# A nanobody against synaptojanin-2-binding protein, mutation by mutation

The surface that this nanobody covered on synaptojanin-2-binding protein centred on a groove between a strand and a helix, and extended across the neighbouring strands and loops. The structures and binding effects described here were all predicted by computation, and none is an experimental finding.

The target sequence: MNGDVRYLSEEVEIQLKRGPTGLGFNIVGGIDQLYISKDAAIIVTKIKPDGAAHTDGRLQEGDKILKINEHDLRNITHQQAVELFRNAGDDVTLTILQQVGVVSGCK

The starting nanobody: EVQLVESGGGLVQAGGSLRLFCAASGFDDPDDAVAWLRQAPGKRREWVALIFTGGRTLYADSVKDRFTISRDNAKNTVSLQMNSLKPEDTAIYFCARPYEEFETLWGQGTQVTVSS

Folding the sequences together gives this model.
């Protein structure tokens, strides 16, 4: 469907409980990969079908992750972000920037 | 052993076209997300294009309508068609895809040079 689509973005806080199958997502970004956008530190690229993020259902591919627990993910490298996600414990709060509204001129 | 290899770079005149390829080996899922990033001389790496599982695509504003990312699952490759190239598109182009939880694996990159 081709058309002029406008996206509204909203900060959303989601809580995930890490189980034995993990949180189950992958990321791209960090200041060493996506420096020119102050909003775009970390972008979700994949959500694994068996992980906590998929089961919760709110995190989507393309979402920007702004914070994990109390840690701001701006101005950190990709590997630093990976380490924060790995070390976040079982109760994980993500603050994400998500496209939530669409105004479409699609035909 | 998992491996990503970019190819298709080269020298091209402004207004020209190039097609880059990202070949993956050793990965279990041929439908995985793939990103293209680029790094211009003296600049930080920037995101260019992304193809998600299932085929949805996303582009940086600077390349929208000029670049097209596509997937050939039979060959386990992802390509980036680059049209209407500009000197500011000169960069090393990297492909990247999910590897372990959270992590992203990159290739070594392929040089694209656009002469004015």
């Amino acid at each position: 469907m081709n058309g002029d689509v406008r996206y509204l973005s909203e900060e959303v806080e989601i809580q995930l409980k890490r189980g034995p199958t993990g949180l189950g997502f992958n990321i791209v970004g960090g200041i060493d990969q996506l420096y020119i956008s102050k909003d775009a530190a970390i972008i979700v690229t994949k959500i694994k079908p068996d992980g906590a993020a998929h089961t919760d259902g709110r995190l989507q591919e393309g979402d920007k992750i702004l914070k994990i627990n109390e840690h701001d993910l701006r101005n950190i490298t990709h590997q630093q972000a990976v380490e924060l996600f790995r070390n976040a414990g079982d109760d994980v709060t993500l603050t994400i920037l998500q496209q939530v509204g669409v105004v479409s001129g699609c035909k | 052993e998992v491996q990503l290899v970019e190819s298709g770079g080269g020298l091209v005149q402004a207004g020209g076209s190039l097609r880059l390829f990202c070949a993956a080996s050793g990965f279990d899922d041929p439908d995985d997300a793939v990103a293209w990033l680029r790094q211009a001389p003296g600049k930080r790496r920037e995101w260019v294009a992304l193809i998600f599982t299932g085929g949805r695509t996303l582009y940086a504003d600077s390349v929208k309508d000029r670049f097209t990312i596509s997937r050939d699952n039979a060959k386990n490759t992802v390509s980036l068609q680059m049209n209407s190239l500009k000197p500011e598109d000169t960069a090393i182009y990297f492909c990247a895809r999910p590897y372990e939880e959270f992590e992203t694996l990159w290739g070594q990159g392929t040089q694209v040079t656009v002469s004015s």

Numbering is sequential along each chain rather than following an antibody scheme. In the starting model, the nanobody's CDR3 loop lay along the groove, with Phe102 against the target's Leu23, Phe25, Val82, Phe85 and Arg86. CDR1 reached the target's Thr45 and Lys46, CDR2 met Thr45, Glu61 and Gly62, and the framework rested on the loop from Gln33 to Ile36. Each variant was made from, and compared with, the best design so far, called the parent sequence.

## T53G and E101D

For the T53G and E101D variant, the predicted affinity improved. In CDR3, Glu101 had hydrogen-bonded to the backbone of the target's Leu23 and Gly24, whereas the shorter Asp101 formed a salt bridge with Arg86 on the helix. Position 53, in CDR2, only grazed the target's Glu61 before and after.

The pose also shifted. In CDR1, Asp29 and Asp32 gained hydrogen bonds to the target's Asn26, and Asp31 took over the Lys46 salt bridge from Asp32, while framework Arg45 lost its backbone bond to the target's Leu34. The new polar network plausibly outweighed the losses, though neither mutation could be credited alone. Both were carried forward in the new parent sequence.

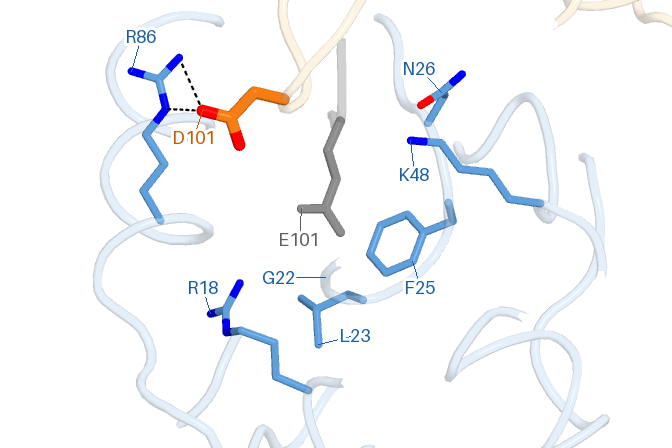
E101D, with the old side chain in gray, the new one in orange and target residues including Leu23, Asn26 and Arg86 in blue. The close-ups each come from a single predicted structure, whose polar contacts are dashed; the text counts only contacts that most of the models share.

## P98N and T104L

The model estimated that P98N with T104L, both in CDR3, diminished binding. Pro98 had rested against the target's Asn26, Val28 and Thr45. Asn98 hydrogen-bonded to Thr45 and the Ile27 backbone but gave up Val28. Leu104 still touched the target's His78, without the hydroxyl through which threonine had bonded to it.

Although new salt bridges formed elsewhere, CDR1 lost its hydrogen bonds to Asn26 and the link from Asp31 to Lys46. Extra polar contacts at position 98 apparently did not make up for these losses, and the parent sequence stayed.

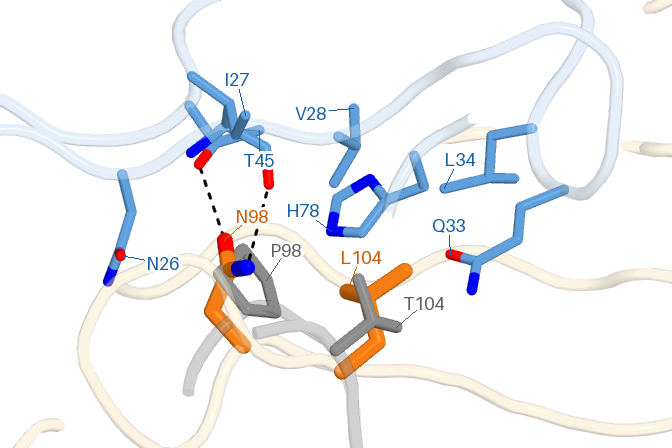
P98N and T104L beside the target's Asn26, Ile27, Val28, Thr45 and His78.

## P98N and E100L

The P98N and E100L pair seemed to hurt predicted binding badly, and the model could not place the variant reliably. The nanobody's Glu100 had held no stable contact with the target, so losing the proline ring from Asn26, Val28 and Thr45 was the more obvious suspect. Neither mutation was kept.

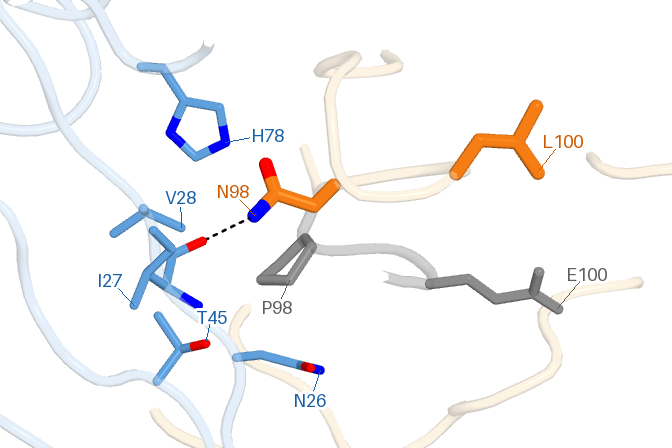
P98N and E100L near the target's Asn26, Val28 and Thr45.

## P98N and D101E

The predicted effect of P98N with D101E, judged against the parent sequence, was a large reduction in binding. Back at its original length, the nanobody's residue 101 returned to the target's Leu23 and Gly24 backbone and abandoned Arg86. Asn98 bonded to Thr45 but again lacked the Val28 contact.

The pose shifted, and CDR1 lost its Asn26 hydrogen bonds, with Asp29 replacing Asp31 at Lys46. Much of the arrangement gained in the first variant had come undone, and the pair was discarded.

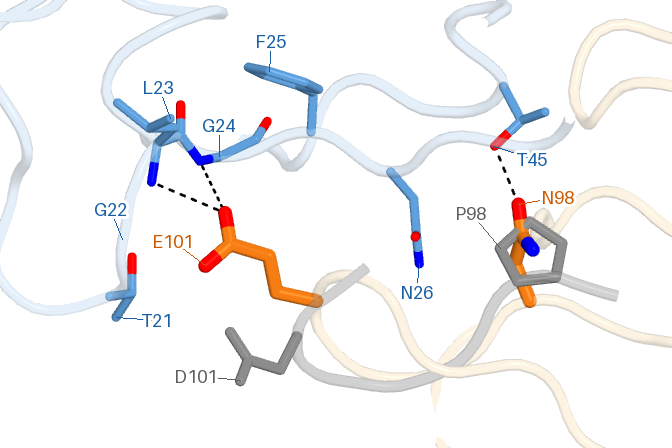
D101E and P98N with the target's Leu23, Gly24, Asn26 and Thr45.

## D32S and R56L

For the D32S and R56L variant, the computed affinity declined sharply, and no trustworthy pose emerged. In CDR1, Asp32 had hydrogen-bonded to the target's Asn26 and Thr45 while lying against Lys46. Serine, shorter and uncharged, probably could not span the same partners. Arg56 in CDR2 had only brushed the target's Gly62 and Gln99, though its share in the loss could not be separated. The parent sequence was retained.

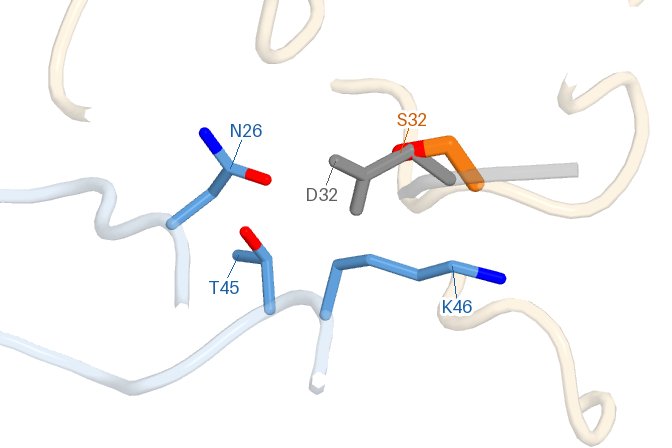
D32S beside the target's Asn26, Thr45 and Lys46.

## D31E and D101N

The model estimated that D31E with D101N weakened binding. The nanobody's Asp31 had formed a salt bridge with the target's Lys46, but Glu31, despite carrying the same charge, found no stable partner. Neutral Asn101 lost the Arg86 salt bridge and only skimmed the helix. Either loss could have contributed, and neither mutation went forward.

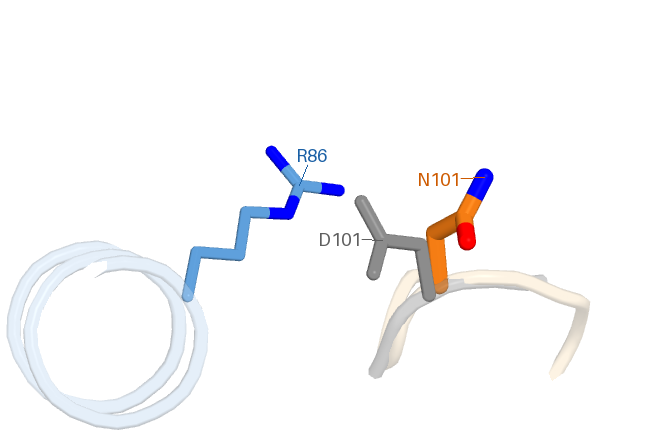
D101N beside the target's Arg86.

## D32I and T104I

Together, D32I and T104I appeared to hurt considerably in the prediction, leaving no dependable pose. Isoleucine has no polar side-chain atoms, so it could reproduce neither the bonds from Asp32 to the target's Asn26 and Thr45 nor that from Thr104 to His78. These sites probably needed hydrogen-bonding partners more than hydrophobic bulk, and the variant was dropped.

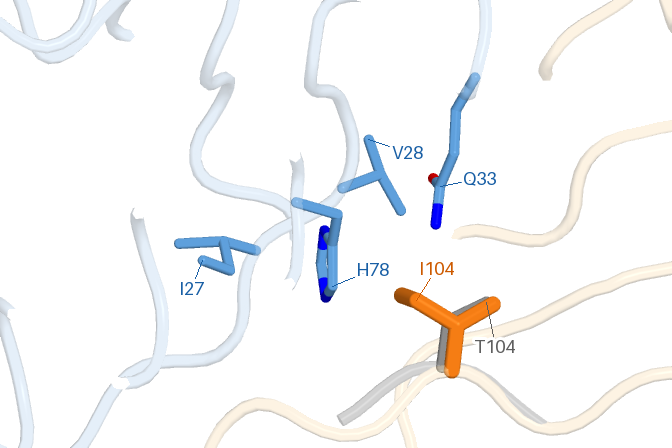
T104I, laid onto the earlier design's pose, near the target's Ile27, Val28, Gln33 and His78.

## D32E and P98V

Relative to the parent sequence, the modelled effect of D32E with P98V was a steep reduction in binding, with the pose left uncertain. Both mutations were chemically mild, since glutamate kept the charge and valine remained small and nonpolar. However, the nanobody's Asp32 and Pro98 had both met the target's Asn26 and Thr45, so that patch may have been sensitive to exact length and shape. Neither was adopted.

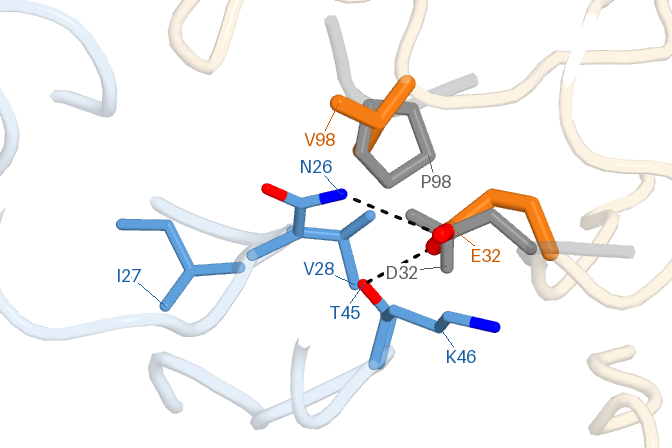
P98V and D32E around the target's Asn26, Val28, Thr45 and Lys46.

## P98L and E100Q

For the P98L and E100Q variant, the predicted affinity fell a long way, and the nanobody could not be positioned with confidence. Its Glu100 had no lasting contact to lose. Leucine at 98 is bulkier than proline and lacks the ring that restrains the backbone, so it may have crowded the target's Val28 and Thr45 or loosened CDR3. The parent sequence stood.

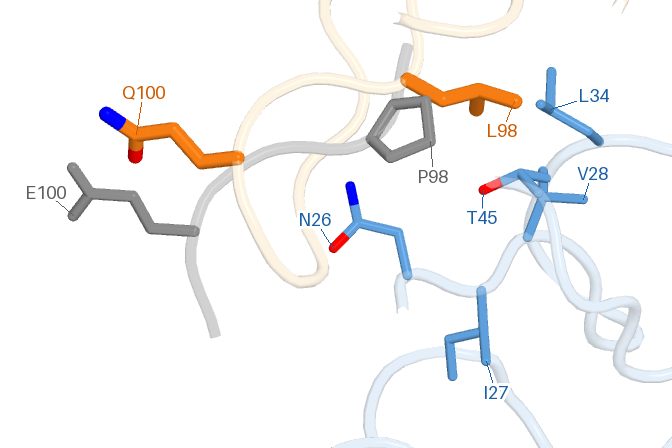
P98L and E100Q near the target's Asn26, Val28 and Thr45.

## D32I and F102Y

The model estimated that D32I with F102Y greatly diminished binding, and it offered no reliable complex. The nanobody's Phe102 had occupied the hydrophobic pocket formed by the target's Phe25, Ile27, Val82 and Phe85. Tyrosine added a hydroxyl to that ring, but isoleucine again removed the Asp32 hydrogen bonds, so this variant alone could not show how the pocket took to tyrosine. It was set aside.

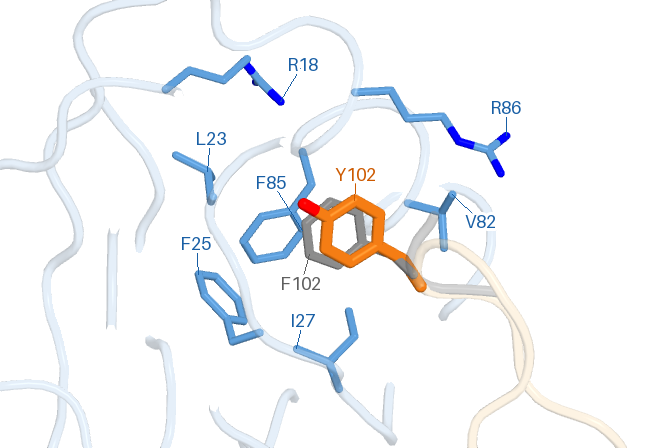
F102Y among the target's Leu23, Phe25, Ile27, Val82 and Phe85.

## P98L and Y99N

The P98L and Y99N pair seemed to do serious harm to computed binding, again without a credible pose. The nanobody's Tyr99 had made only glancing contact with the target's Asn26, although its ring may have supported CDR3 internally. Pro98 had the more substantial interface role, and both original residues stayed.

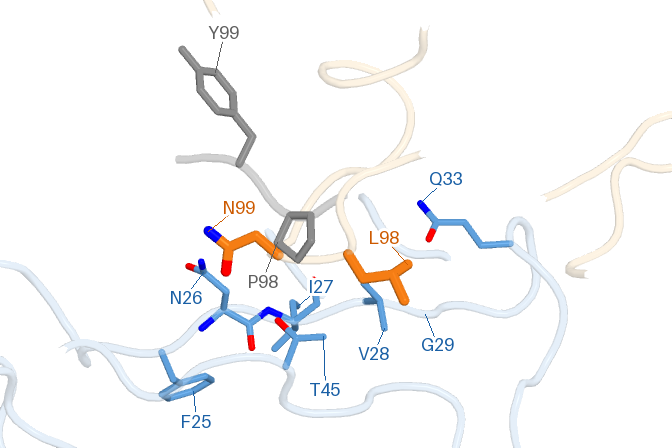
P98L and Y99N, laid onto the earlier design's pose, near the target's Asn26, Val28 and Thr45.

## D29F and P98N

The predicted effect of D29F with P98N was a large drop in binding from the parent sequence, and the placement was unresolved. Phenylalanine could not replace the hydrogen bond from Asp29 in CDR1 to the target's Asn26, which Pro98 had also touched. Disturbing Asn26 from both loops was a plausible cause, and the variant went no further.

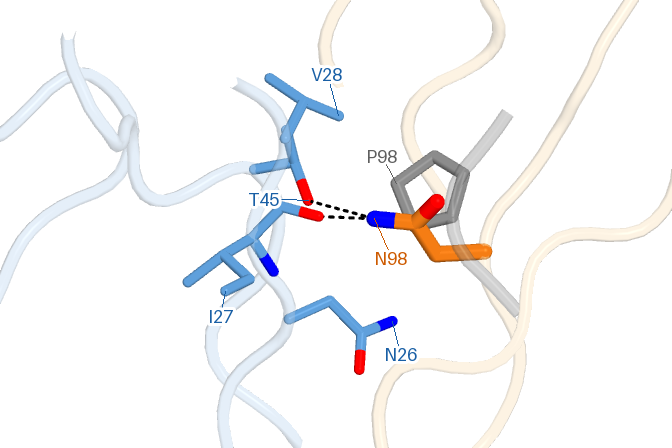
P98N beside the target's Asn26, Ile27, Val28 and Thr45.

## D101N and F102Y

For the D101N and F102Y variant, the predicted affinity held roughly steady. The nanobody's Asn101 lost the salt bridge to the target's Arg86 but hydrogen-bonded to it through its backbone. Tyr102 kept the pocket contacts of phenylalanine and added a hydrogen bond to the target's Leu23 backbone.

The pocket therefore seemed to accommodate tyrosine, pointing toward D32I as the problem in their earlier pairing. Either the salt bridge was dispensable or the new bonds offset its loss. With no clear gain, the parent sequence was unchanged.

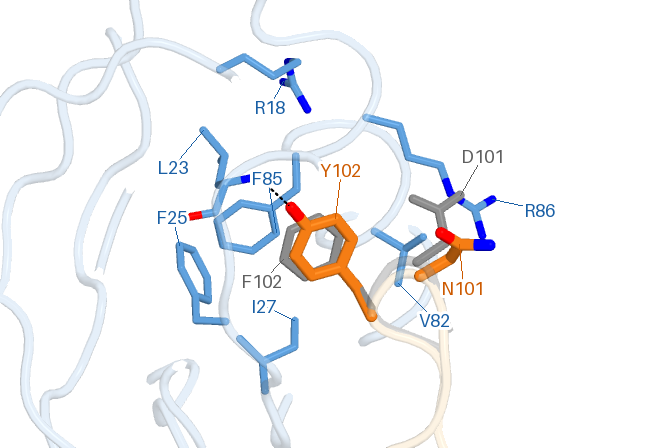
F102Y and D101N with the target's Leu23, Phe25, Ile27, Val82, Phe85 and Arg86.

## P98L and D101E

The model estimated that P98L with D101E cut binding severely, and it settled on no convincing pose. The variant replaced the proline that had fitted against the target's Val28 and lengthened the acid that had paired with Arg86. This echoed the result with P98N and D101E, and neither mutation was retained.

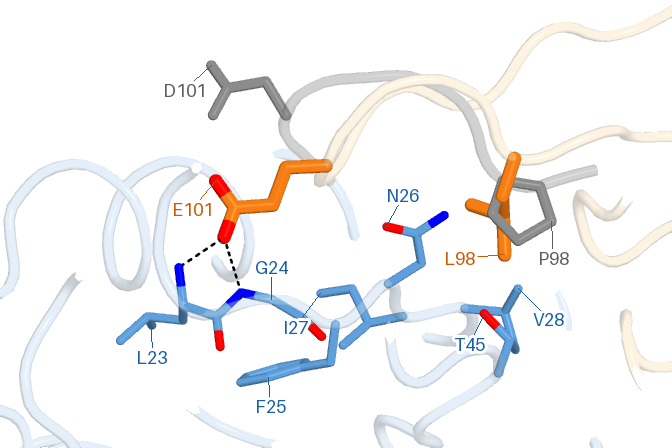
D101E and P98L near the target's Leu23, Gly24, Asn26, Val28 and Thr45.

## P98R and Y99F

The P98R and Y99F pair appeared to hurt predicted binding greatly, with no secure placement. Phenylalanine merely removed a hydroxyl from a nanobody residue that had scarcely reached the target. Arginine put a long, positive side chain where compact Pro98 had sat, close to the target's Lys46, and seemed the likelier cause. The parent sequence remained.

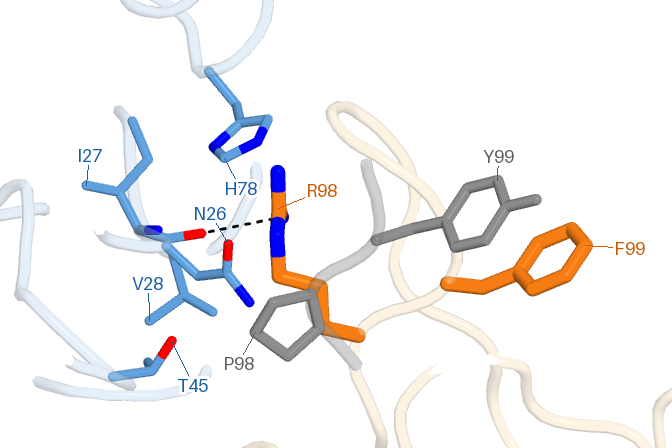
P98R and Y99F near the target's Asn26, Val28 and Thr45.

## G54S and E100L

Judged against the parent sequence, the predicted effect of G54S with E100L was an improvement in binding. In CDR2, Gly54 had only grazed the target's Glu61, whereas Ser54 hydrogen-bonded to it, a natural role for a small hydroxyl beside a carboxylate. Leu100, like the glutamate before it, made no stable target contact, so contacts did not explain any contribution it made.

The mutations were not isolated, but the result suggested that P98N had been the main liability when paired with E100L earlier. Both G54S and E100L were kept.

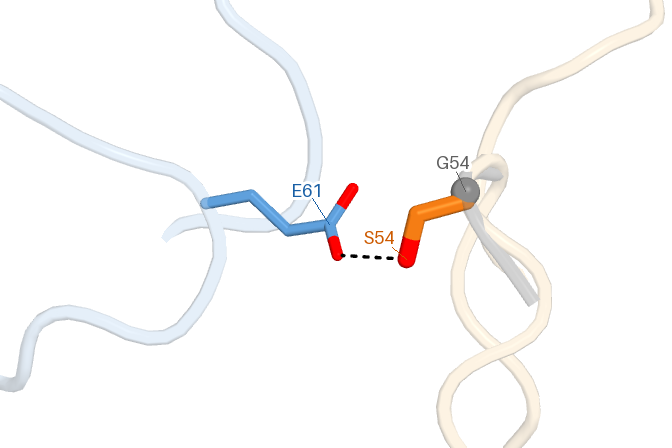
G54S beside the target's Glu61.

## The final design

The best design carried T53G, G54S, E100L and E101D. Its predicted binding was far better than that of the starting nanobody, although the modelled interface was only moderately confident.

The final sequence: EVQLVESGGGLVQAGGSLRLFCAASGFDDPDDAVAWLRQAPGKRREWVALIFGSGRTLYADSVKDRFTISRDNAKNTVSLQMNSLKPEDTAIYFCARPYLDFETLWGQGTQVTVSS

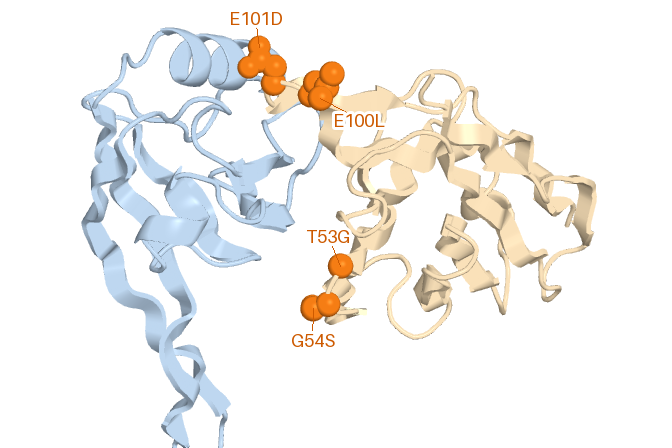
The whole final complex, with the target in pale blue, the nanobody in pale orange and side chains that differ from the start as orange spheres.

## What this target wants from a binder

The predictions favored an aromatic ring at nanobody position 102, phenylalanine or possibly tyrosine, in the pocket lined by the target's Leu23, Phe25, Ile27, Val82 and Phe85. Beside it, Asp101 and Glu103 paired with the target's Arg86, and the Thr104 hydroxyl bonded to Gln33 and His78.

On the strands, they favored a compact proline at 98 and short acids at 29, 31 and 32, matched to the target's Asn26, Thr45 and Lys46. At the edges, the nanobody's Ser54 supplied a hydroxyl to Glu61, Phe52 lay against Ile43 and Thr45, and framework Leu37, Trp47 and Trp106 covered the loop from Gln33 to Ile36. Position 100 tolerated leucine.

The clearest things to avoid were replacing Pro98 or Asp32, since every such variant lost predicted binding, usually heavily. Longer acids at 31 or 101 and hydrophobic residues at 29 or 104 also appeared only in poorer variants when introduced. Because all mutations came in pairs, these preferences remained inferences about individual positions.